An arginine wedged between a glycine and a cysteine sits in the middle of this site, offering a binder both a positive charge and a long flank to lean on. It belongs to a DUF951 domain-containing protein from Aminiphilus, and the binder was an antibody Fv. All the structures and outcomes here are a model's predictions, and none was checked by measurement.

The target: MSAKMGYYRNPIEPGTLLELKKKHPCGSRIWEVVRVGVLIRVRCRVCGRCLDMEPLALRSAVLGEAEK

The starting heavy and light chains: VH: EVQLVESGGGLIQPGGSLRLSCSASEFTFDDDRLTWVRQAPGKGLEWVSIIATEDLISYADSVKGRFSISRDDSRNTLYLQMNSLRAEDTAVYYCARDSVYSYDSDSFEAFDIWGQGTMVTVSS VL: QSALTQPPSASGSPGQSVTISCTGTRSDIGDDIYVSWYQQHPGKAPKLIISEDSIRPSGVPARFSGSKSGNRASLTVSGLQTEDEADYYCSSMIKGTSADVFGTGTKVTVL

Co-folded model of the target and the binder:
Amino acid sequence: MSAKMGYYRNPIEPGTLLELKKKHPCGSRIWEVVRVGVLIRVRCRVCGRCLDMEPLALRSAVLGEAEK
Amino acid sequence: EVQLVESGGGLIQPGGSLRLSCSASEFTFDDDRLTWVRQAPGKGLEWVSIIATEDLISYADSVKGRFSISRDDSRNTLYLQMNSLRAEDTAVYYCARDSVYSYDSDSFEAFDIWGQGTMVTVSS
Amino acid sequence: QSALTQPPSASGSPGQSVTISCTGTRSDIGDDIYVSWYQQHPGKAPKLIISEDSIRPSGVPARFSGSKSGNRASLTVSGLQTEDEADYYCSSMIKGTSADVFGTGTKVTVL
């Protein structure tokens, strides 16, 4: 892996909790994976809003897995 | 065309109960957040309650303990159970949807679909 | 429970611009909290006109624009038309919760 390519490599499946680099406007960085397809749907754990992201974009945005 | 339609409003005495329904047509709730907003005659909009999942529900302080929001996705219907009604609960009640956002869609983090409202009058 | 503060009224002649303010605490709109704006004609349901501070949904005329700086959001209606006479409400989430709040509302009159 090049030094430029820091991205999350673990399996992404429904129920996975991810801490993202950017906070949602509600103030949380913790998102739950809801659905995996062409886009990955994540739900903010605080406000419940959902966002569809491209898989690579999501993997690039992850700081790490969050504890359940 | 996509629609939300509220029903169940009416005249009720203080202390009574009503259940409001909000049915969606030509779309499914899916993972949307669903909201009740009310507007007393001649007054502004007041947020009442929201449900994202059964574990992610919030209420305005003015209705906590008296109102209960729920959703039945198989029937594409949102509910508001209103108990211990007071005169100050008199309002038009709207339901609204807060959809999933996507980069490539015309979707927004806001209430993008509203129903027409149903009138609740609480009077002796 | 708090509301976002808006002026109770604003007015302009056809073709002019009207700007409506929406002011909250730092926890309401001053910490990158998104603000949305709704238009409501008498007897009608509210309609979304601005989301995410400045984004116009399809079908909303370009004369509507939104901005935010600090704890203050603004809606500007340029090229004012008679059908723009309505009540306008801002809204934001309450930080750290799933709850929302509406502004006090502004009646726009076209002279």

Numbering runs sequentially along each chain, and binder residues are always marked heavy or light. That arginine is the target's R49. At the start, heavy D98 and E109 formed salt bridges with it, heavy D30 and D31 faced the target's R35 and R41, and the light chain covered the loop around P25. Each step tried one or more swaps on the incumbent, the best design so far.

The first step, heavy V100→A + heavy Y101→H + light D100→N, was classed as neutral for predicted affinity, so the starting design stayed. In CDR-H3, alanine kept the target's C50 but lost R41 and L51. Histidine also let go of L51, yet preserved the backbone hydrogen bonds to C50 and D52, which may matter more than the side chain. Light position 100 went from grazing R49 to no lasting contact.

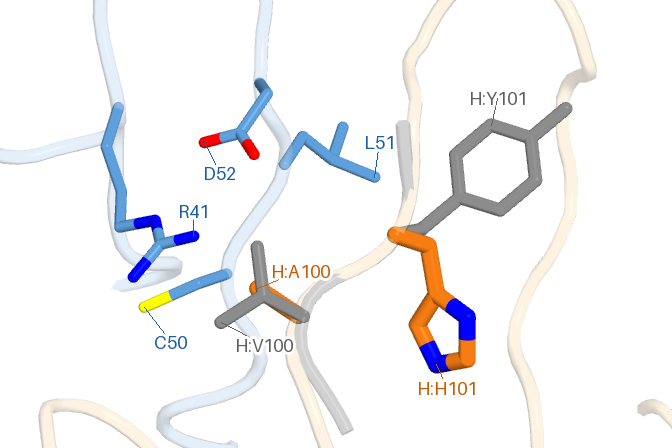
Heavy V100→A and Y101→H near target R41, C50, L51 and D52, with old side chains gray, new ones orange and the target blue. The close-ups each come from a single predicted structure, whose polar contacts are dashed; a bond that most other predictions lack is treated as absent in the text.

Basically, heavy T53→V + light I33→P pushed predicted binding upward, and the pair entered the incumbent. In CDR-H2, valine rested against the target's R43 as threonine had, with a methyl replacing the hydroxyl. In CDR-L1, proline touched P25 less than isoleucine had. These contacts don't explain the gain, and neither swap can claim it alone.

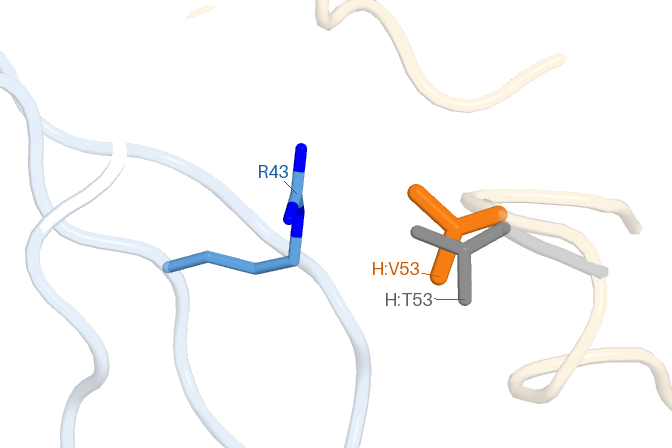
Heavy T53→V beside target R43.

Our model estimated that light D100→Y diminished binding, and it was dropped. This CDR-L3 aspartate had no stable contact, whereas tyrosine hydrogen-bonded to the target's R49. Heavy Y101 also reached R49, but heavy D31 lost its salt bridge to R35. A new hydrogen bond evidently need not improve the interface as a whole.

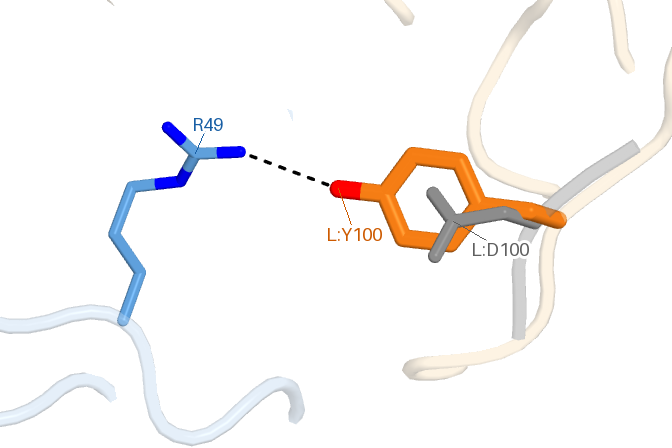
Light D100→Y beside target R49.

Heavy D31→T was classed as lowering predicted affinity and set aside. The CDR-H1 aspartate had formed salt bridges with the target's R35, R41 and R43. Threonine still touched and hydrogen-bonded to R41, but a neutral hydroxyl is probably a poor substitute for a negative charge among clustered arginines.

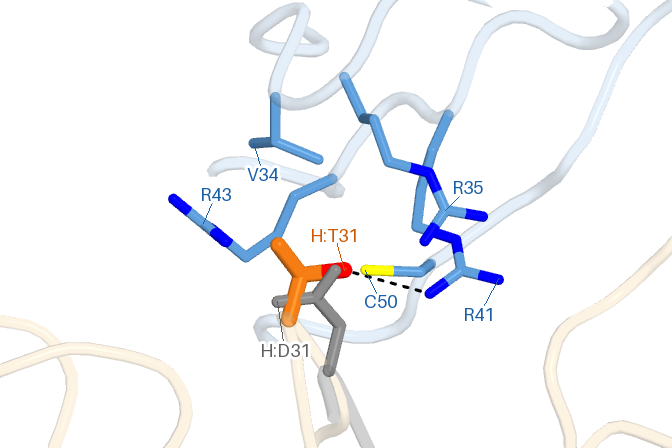
Heavy D31→T with target R35, R41, R43 and C50.

Light K95→R moved predicted binding essentially nowhere, so lysine stayed. It had only brushed the target's C26 and G27, and arginine only brushed C26. Trading positive charges at the rim apparently mattered little.

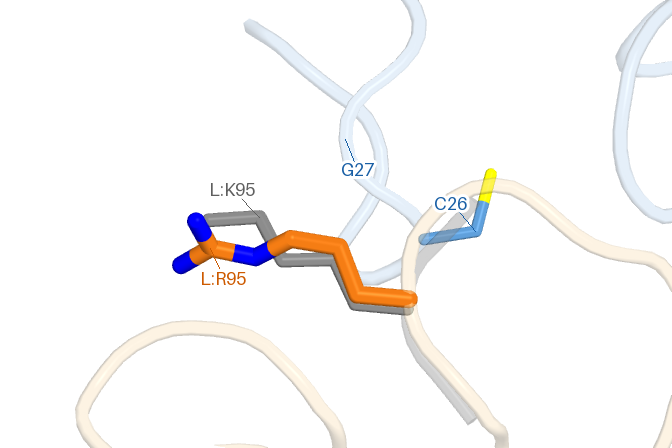
Light K95→R near target C26 and G27.

By our model's estimate, heavy V53→L weakened binding, and valine remained. Valine had sat against the target's R43, but the leucine variant could not be placed reliably. Threonine and valine are both short and branch close to the backbone, so leucine may have been the wrong shape.

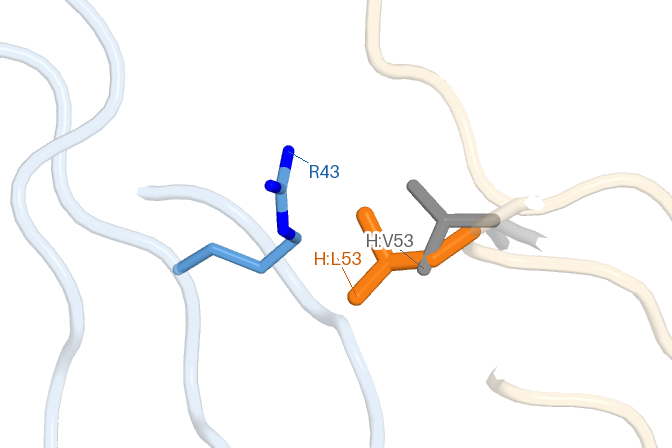
Heavy V53→L beside target R43.

Heavy Y103→W + heavy A110→V came out neutral for predicted affinity and was not kept. Where tyrosine had no lasting contact, tryptophan lay against the target's K22, L51 and M53 and made a backbone hydrogen bond with D52. Valine leaned on R49, which alanine had only skimmed. Why the larger footprint brought no benefit is unclear.

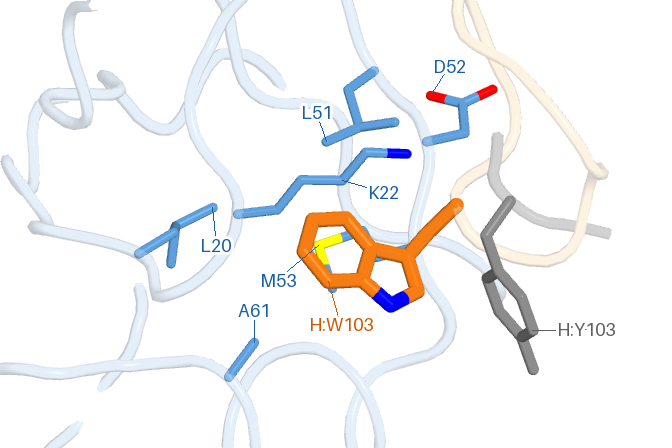
Heavy Y103→W with target K22, L51, D52 and M53, the old binder laid onto the new pose.

Heavy S102→F + light G96→R + light S98→N pushed predicted binding downward and was discarded. Serine had grazed the target's D52, while phenylalanine covered L39, D52 and E54. The light swaps preserved the backbone bond to C26 and the contact with C47. Despite gains elsewhere, heavy R33 lost G48 and heavy Y101 lost L51, so peripheral contacts may have come at the center's expense.

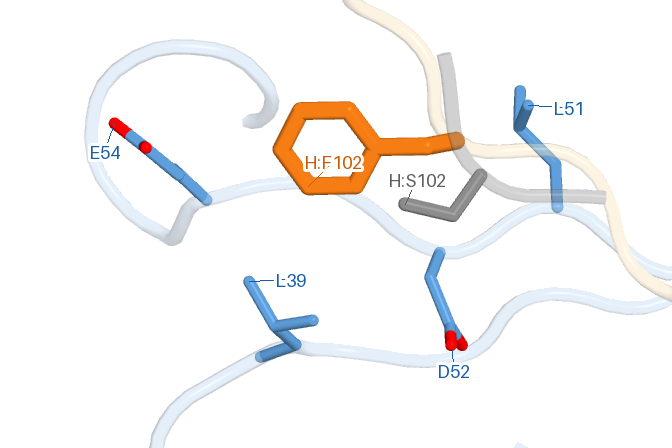
Heavy S102→F with target L39, L51, D52 and E54.

Our model estimated that heavy D31→W + heavy D98→W + heavy Y101→I cut binding sharply, leaving the incumbent in place. No trustworthy complex emerged. Bulky, neutral rings had replaced the aspartates paired with the target's arginine cluster and with R49. That is a plausible cause, though isoleucine might also have disturbed the backbone pairing with C50 and D52.

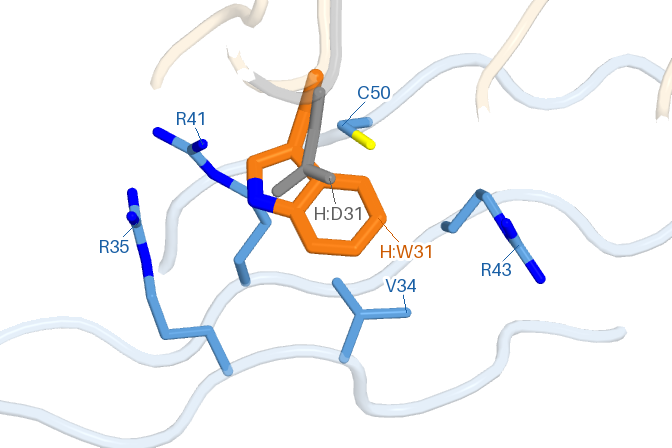
Heavy D31→W with target R35, R41, R43 and C50.

Heavy Y101→W + light Y34→N + light G96→P was classed as a large loss of predicted affinity and rejected. Again the binding position was uncertain. The original residues had held the target's C50 to D52 stretch, P25 and C26, respectively. Proline lacks an amide hydrogen and restricts the backbone, so it could have spoiled the bond to C26, but the blame can't be assigned.

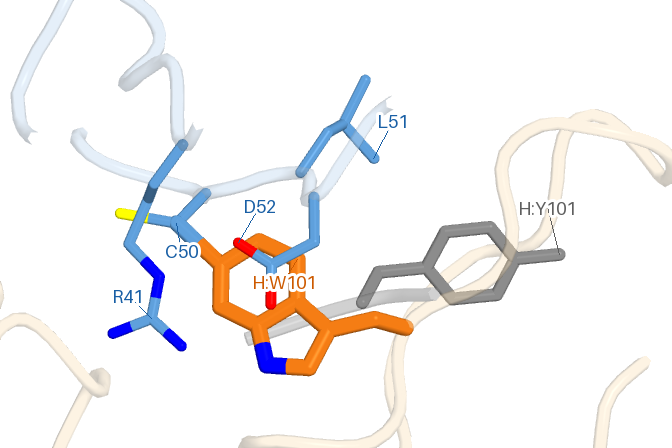
Heavy Y101→W with target R41, C50, L51 and D52.

Basically, heavy L56→I nudged the prediction in a clear direction, toward stronger binding, and joined the incumbent. Leucine had hovered over the target's R43 to G48 turn. Isoleucine settled against R45 and G48, and neighboring heavy D55 gained a salt bridge with R45. The two are the same size, so the branch position probably improved the fit.

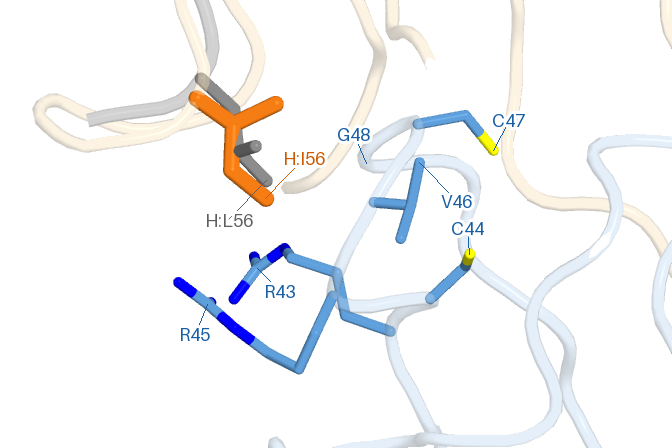
Heavy L56→I with target R43 through G48.

Our model estimated that heavy E109→M + light M93→Q + light D100→Y boosted binding, and all were carried forward. Methionine gave up glutamate's hydrogen bond to the target's H24 and lay against P25 and R49. Glutamine shifted from H24 and C26 to P25 and C47, and both it and tyrosine hydrogen-bonded to R49. The tyrosine had hurt when tried alone, so its value may depend on its surroundings, or the other swaps may have outweighed it.

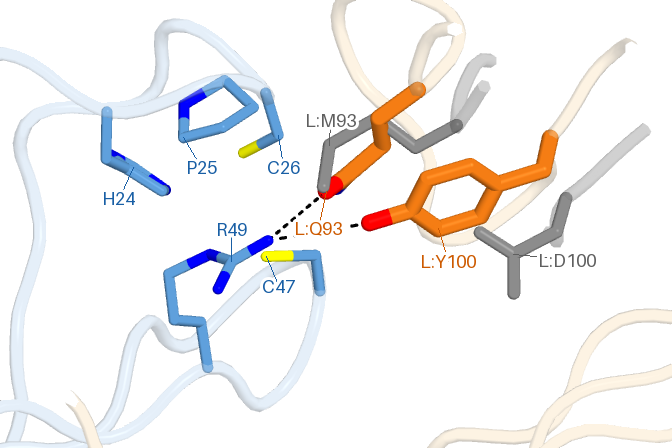
Light M93→Q and D100→Y with target H24, P25, C26, C47 and R49.

Heavy R33→Q was classed as strongly reducing predicted affinity, so arginine stayed. This CDR-H1 residue had hydrogen-bonded to the backbone of the target's C47 and stretched along C47, G48 and R49, despite the like charge. Glutamine kept the backbone bond and added one to R49, but lost the snug fit against C47 and G48. That fit seems to have outweighed any repulsion.

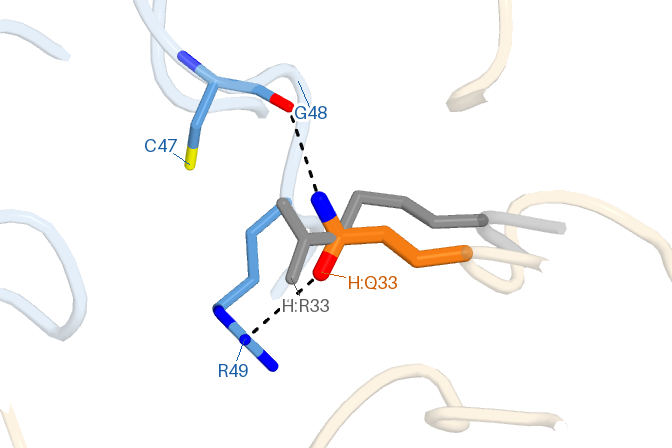
Heavy R33→Q with target C47, G48 and R49.

Light Y34→Q sent predicted binding upward and was adopted. Glutamine rested on the target's P25 just as tyrosine had, while adjacent light P33 gained contact with K23 and H24. The slimmer side chain may have let CDR-L1 settle closer.

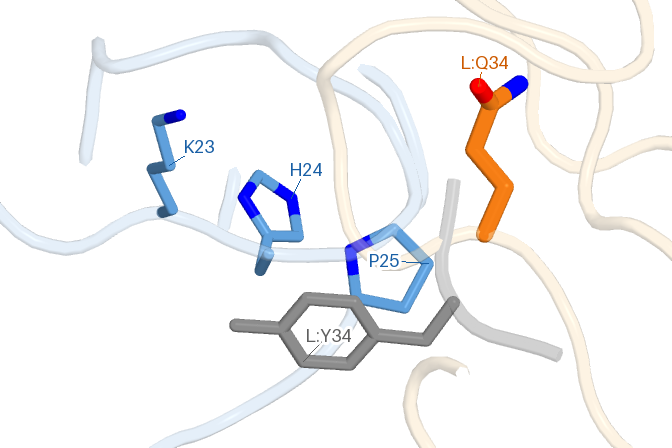
Light Y34→Q with target K23, H24 and P25.

According to our model, heavy R33→D diminished binding drastically, and it was dropped. An aspartate near the target's R49 looks attractive on charge alone, yet the variant had no dependable placement. As with glutamine, a shorter side chain probably could not reproduce arginine's reach across C47 and G48.

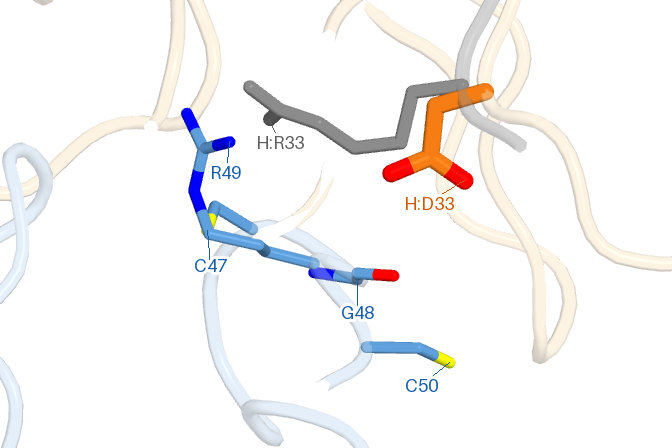
Heavy R33→D with target C47 through C50, the variant laid onto the earlier design's pose.

Heavy V53→T + heavy D104→Y + light G96→S was classed as neutral for predicted affinity, leaving the incumbent unchanged. Threonine still met the target's R43, and serine kept the backbone bond to C26. Tyrosine reached L39 and E54 from a previously idle position, while heavy V100 lost D52. Once more, extra contact at this edge accompanied no net gain.

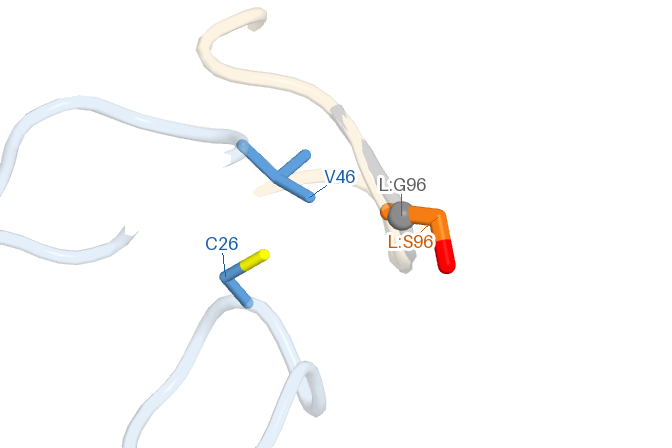
Light G96→S near target C26 and V46.

Heavy V53→T + heavy D106→G + light G96→S likewise took predicted binding nowhere and was not kept. The contacts with the target's R43 and C26 survived, and heavy position 106 made no stable contact as either residue. Both repeated swaps therefore looked tolerable.

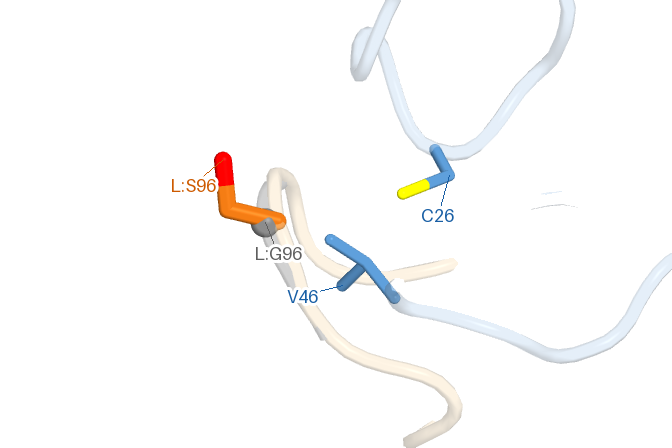
Light G96→S shown again with target C26 and V46.

The best design thus carried heavy T53→V + L56→I + E109→M and light I33→P + Y34→Q + M93→Q + D100→Y. It was predicted to bind far better than the start, with a confidently modelled interface.

Its sequence: VH: EVQLVESGGGLIQPGGSLRLSCSASEFTFDDDRLTWVRQAPGKGLEWVSIIAVEDIISYADSVKGRFSISRDDSRNTLYLQMNSLRAEDTAVYYCARDSVYSYDSDSFMAFDIWGQGTMVTVSS VL: QSALTQPPSASGSPGQSVTISCTGTRSDIGDDPQVSWYQQHPGKAPKLIISEDSIRPSGVPARFSGSKSGNRASLTVSGLQTEDEADYYCSSQIKGTSAYVFGTGTKVTVL

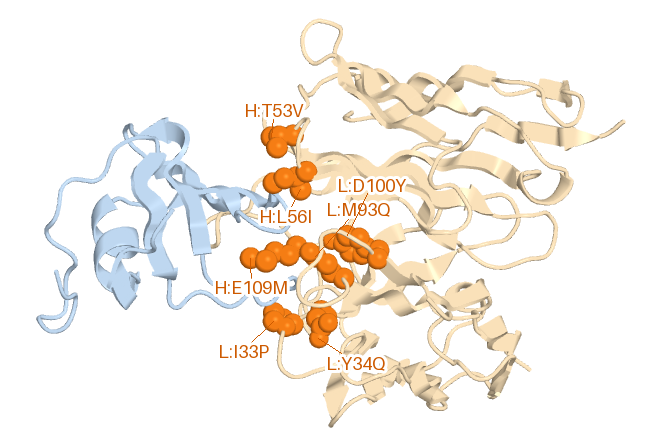
The whole final complex, with the target pale blue, the binder pale orange and side chains that differ from the start as orange spheres.

For this target, the predictions favor negative charge facing R41 and R43, from heavy D30 and especially D31. Around the target's R49 they favor a mixture: a salt bridge from heavy D98, a nonpolar flank from heavy M109, and hydrogen bonds from light Q93 and Y100, the last three having helped as a set. The target's C47 and G48 suit the long arginine at heavy 33 and an isoleucine at heavy 56, while R43 suits valine or threonine at heavy 53.

The modelled complex also favors keeping the backbone bonds from heavy 101 to the target's C50 and D52, and from light 96, as glycine or serine, to C26. Light P33 and Q34 fit the loop around P25. The predictions argue against neutralizing heavy D31, shortening heavy R33 even for a seemingly better charge, or putting leucine at heavy 53. Adding aromatic bulk at heavy 102 to 104, always tried alongside other swaps, never came with a predicted gain.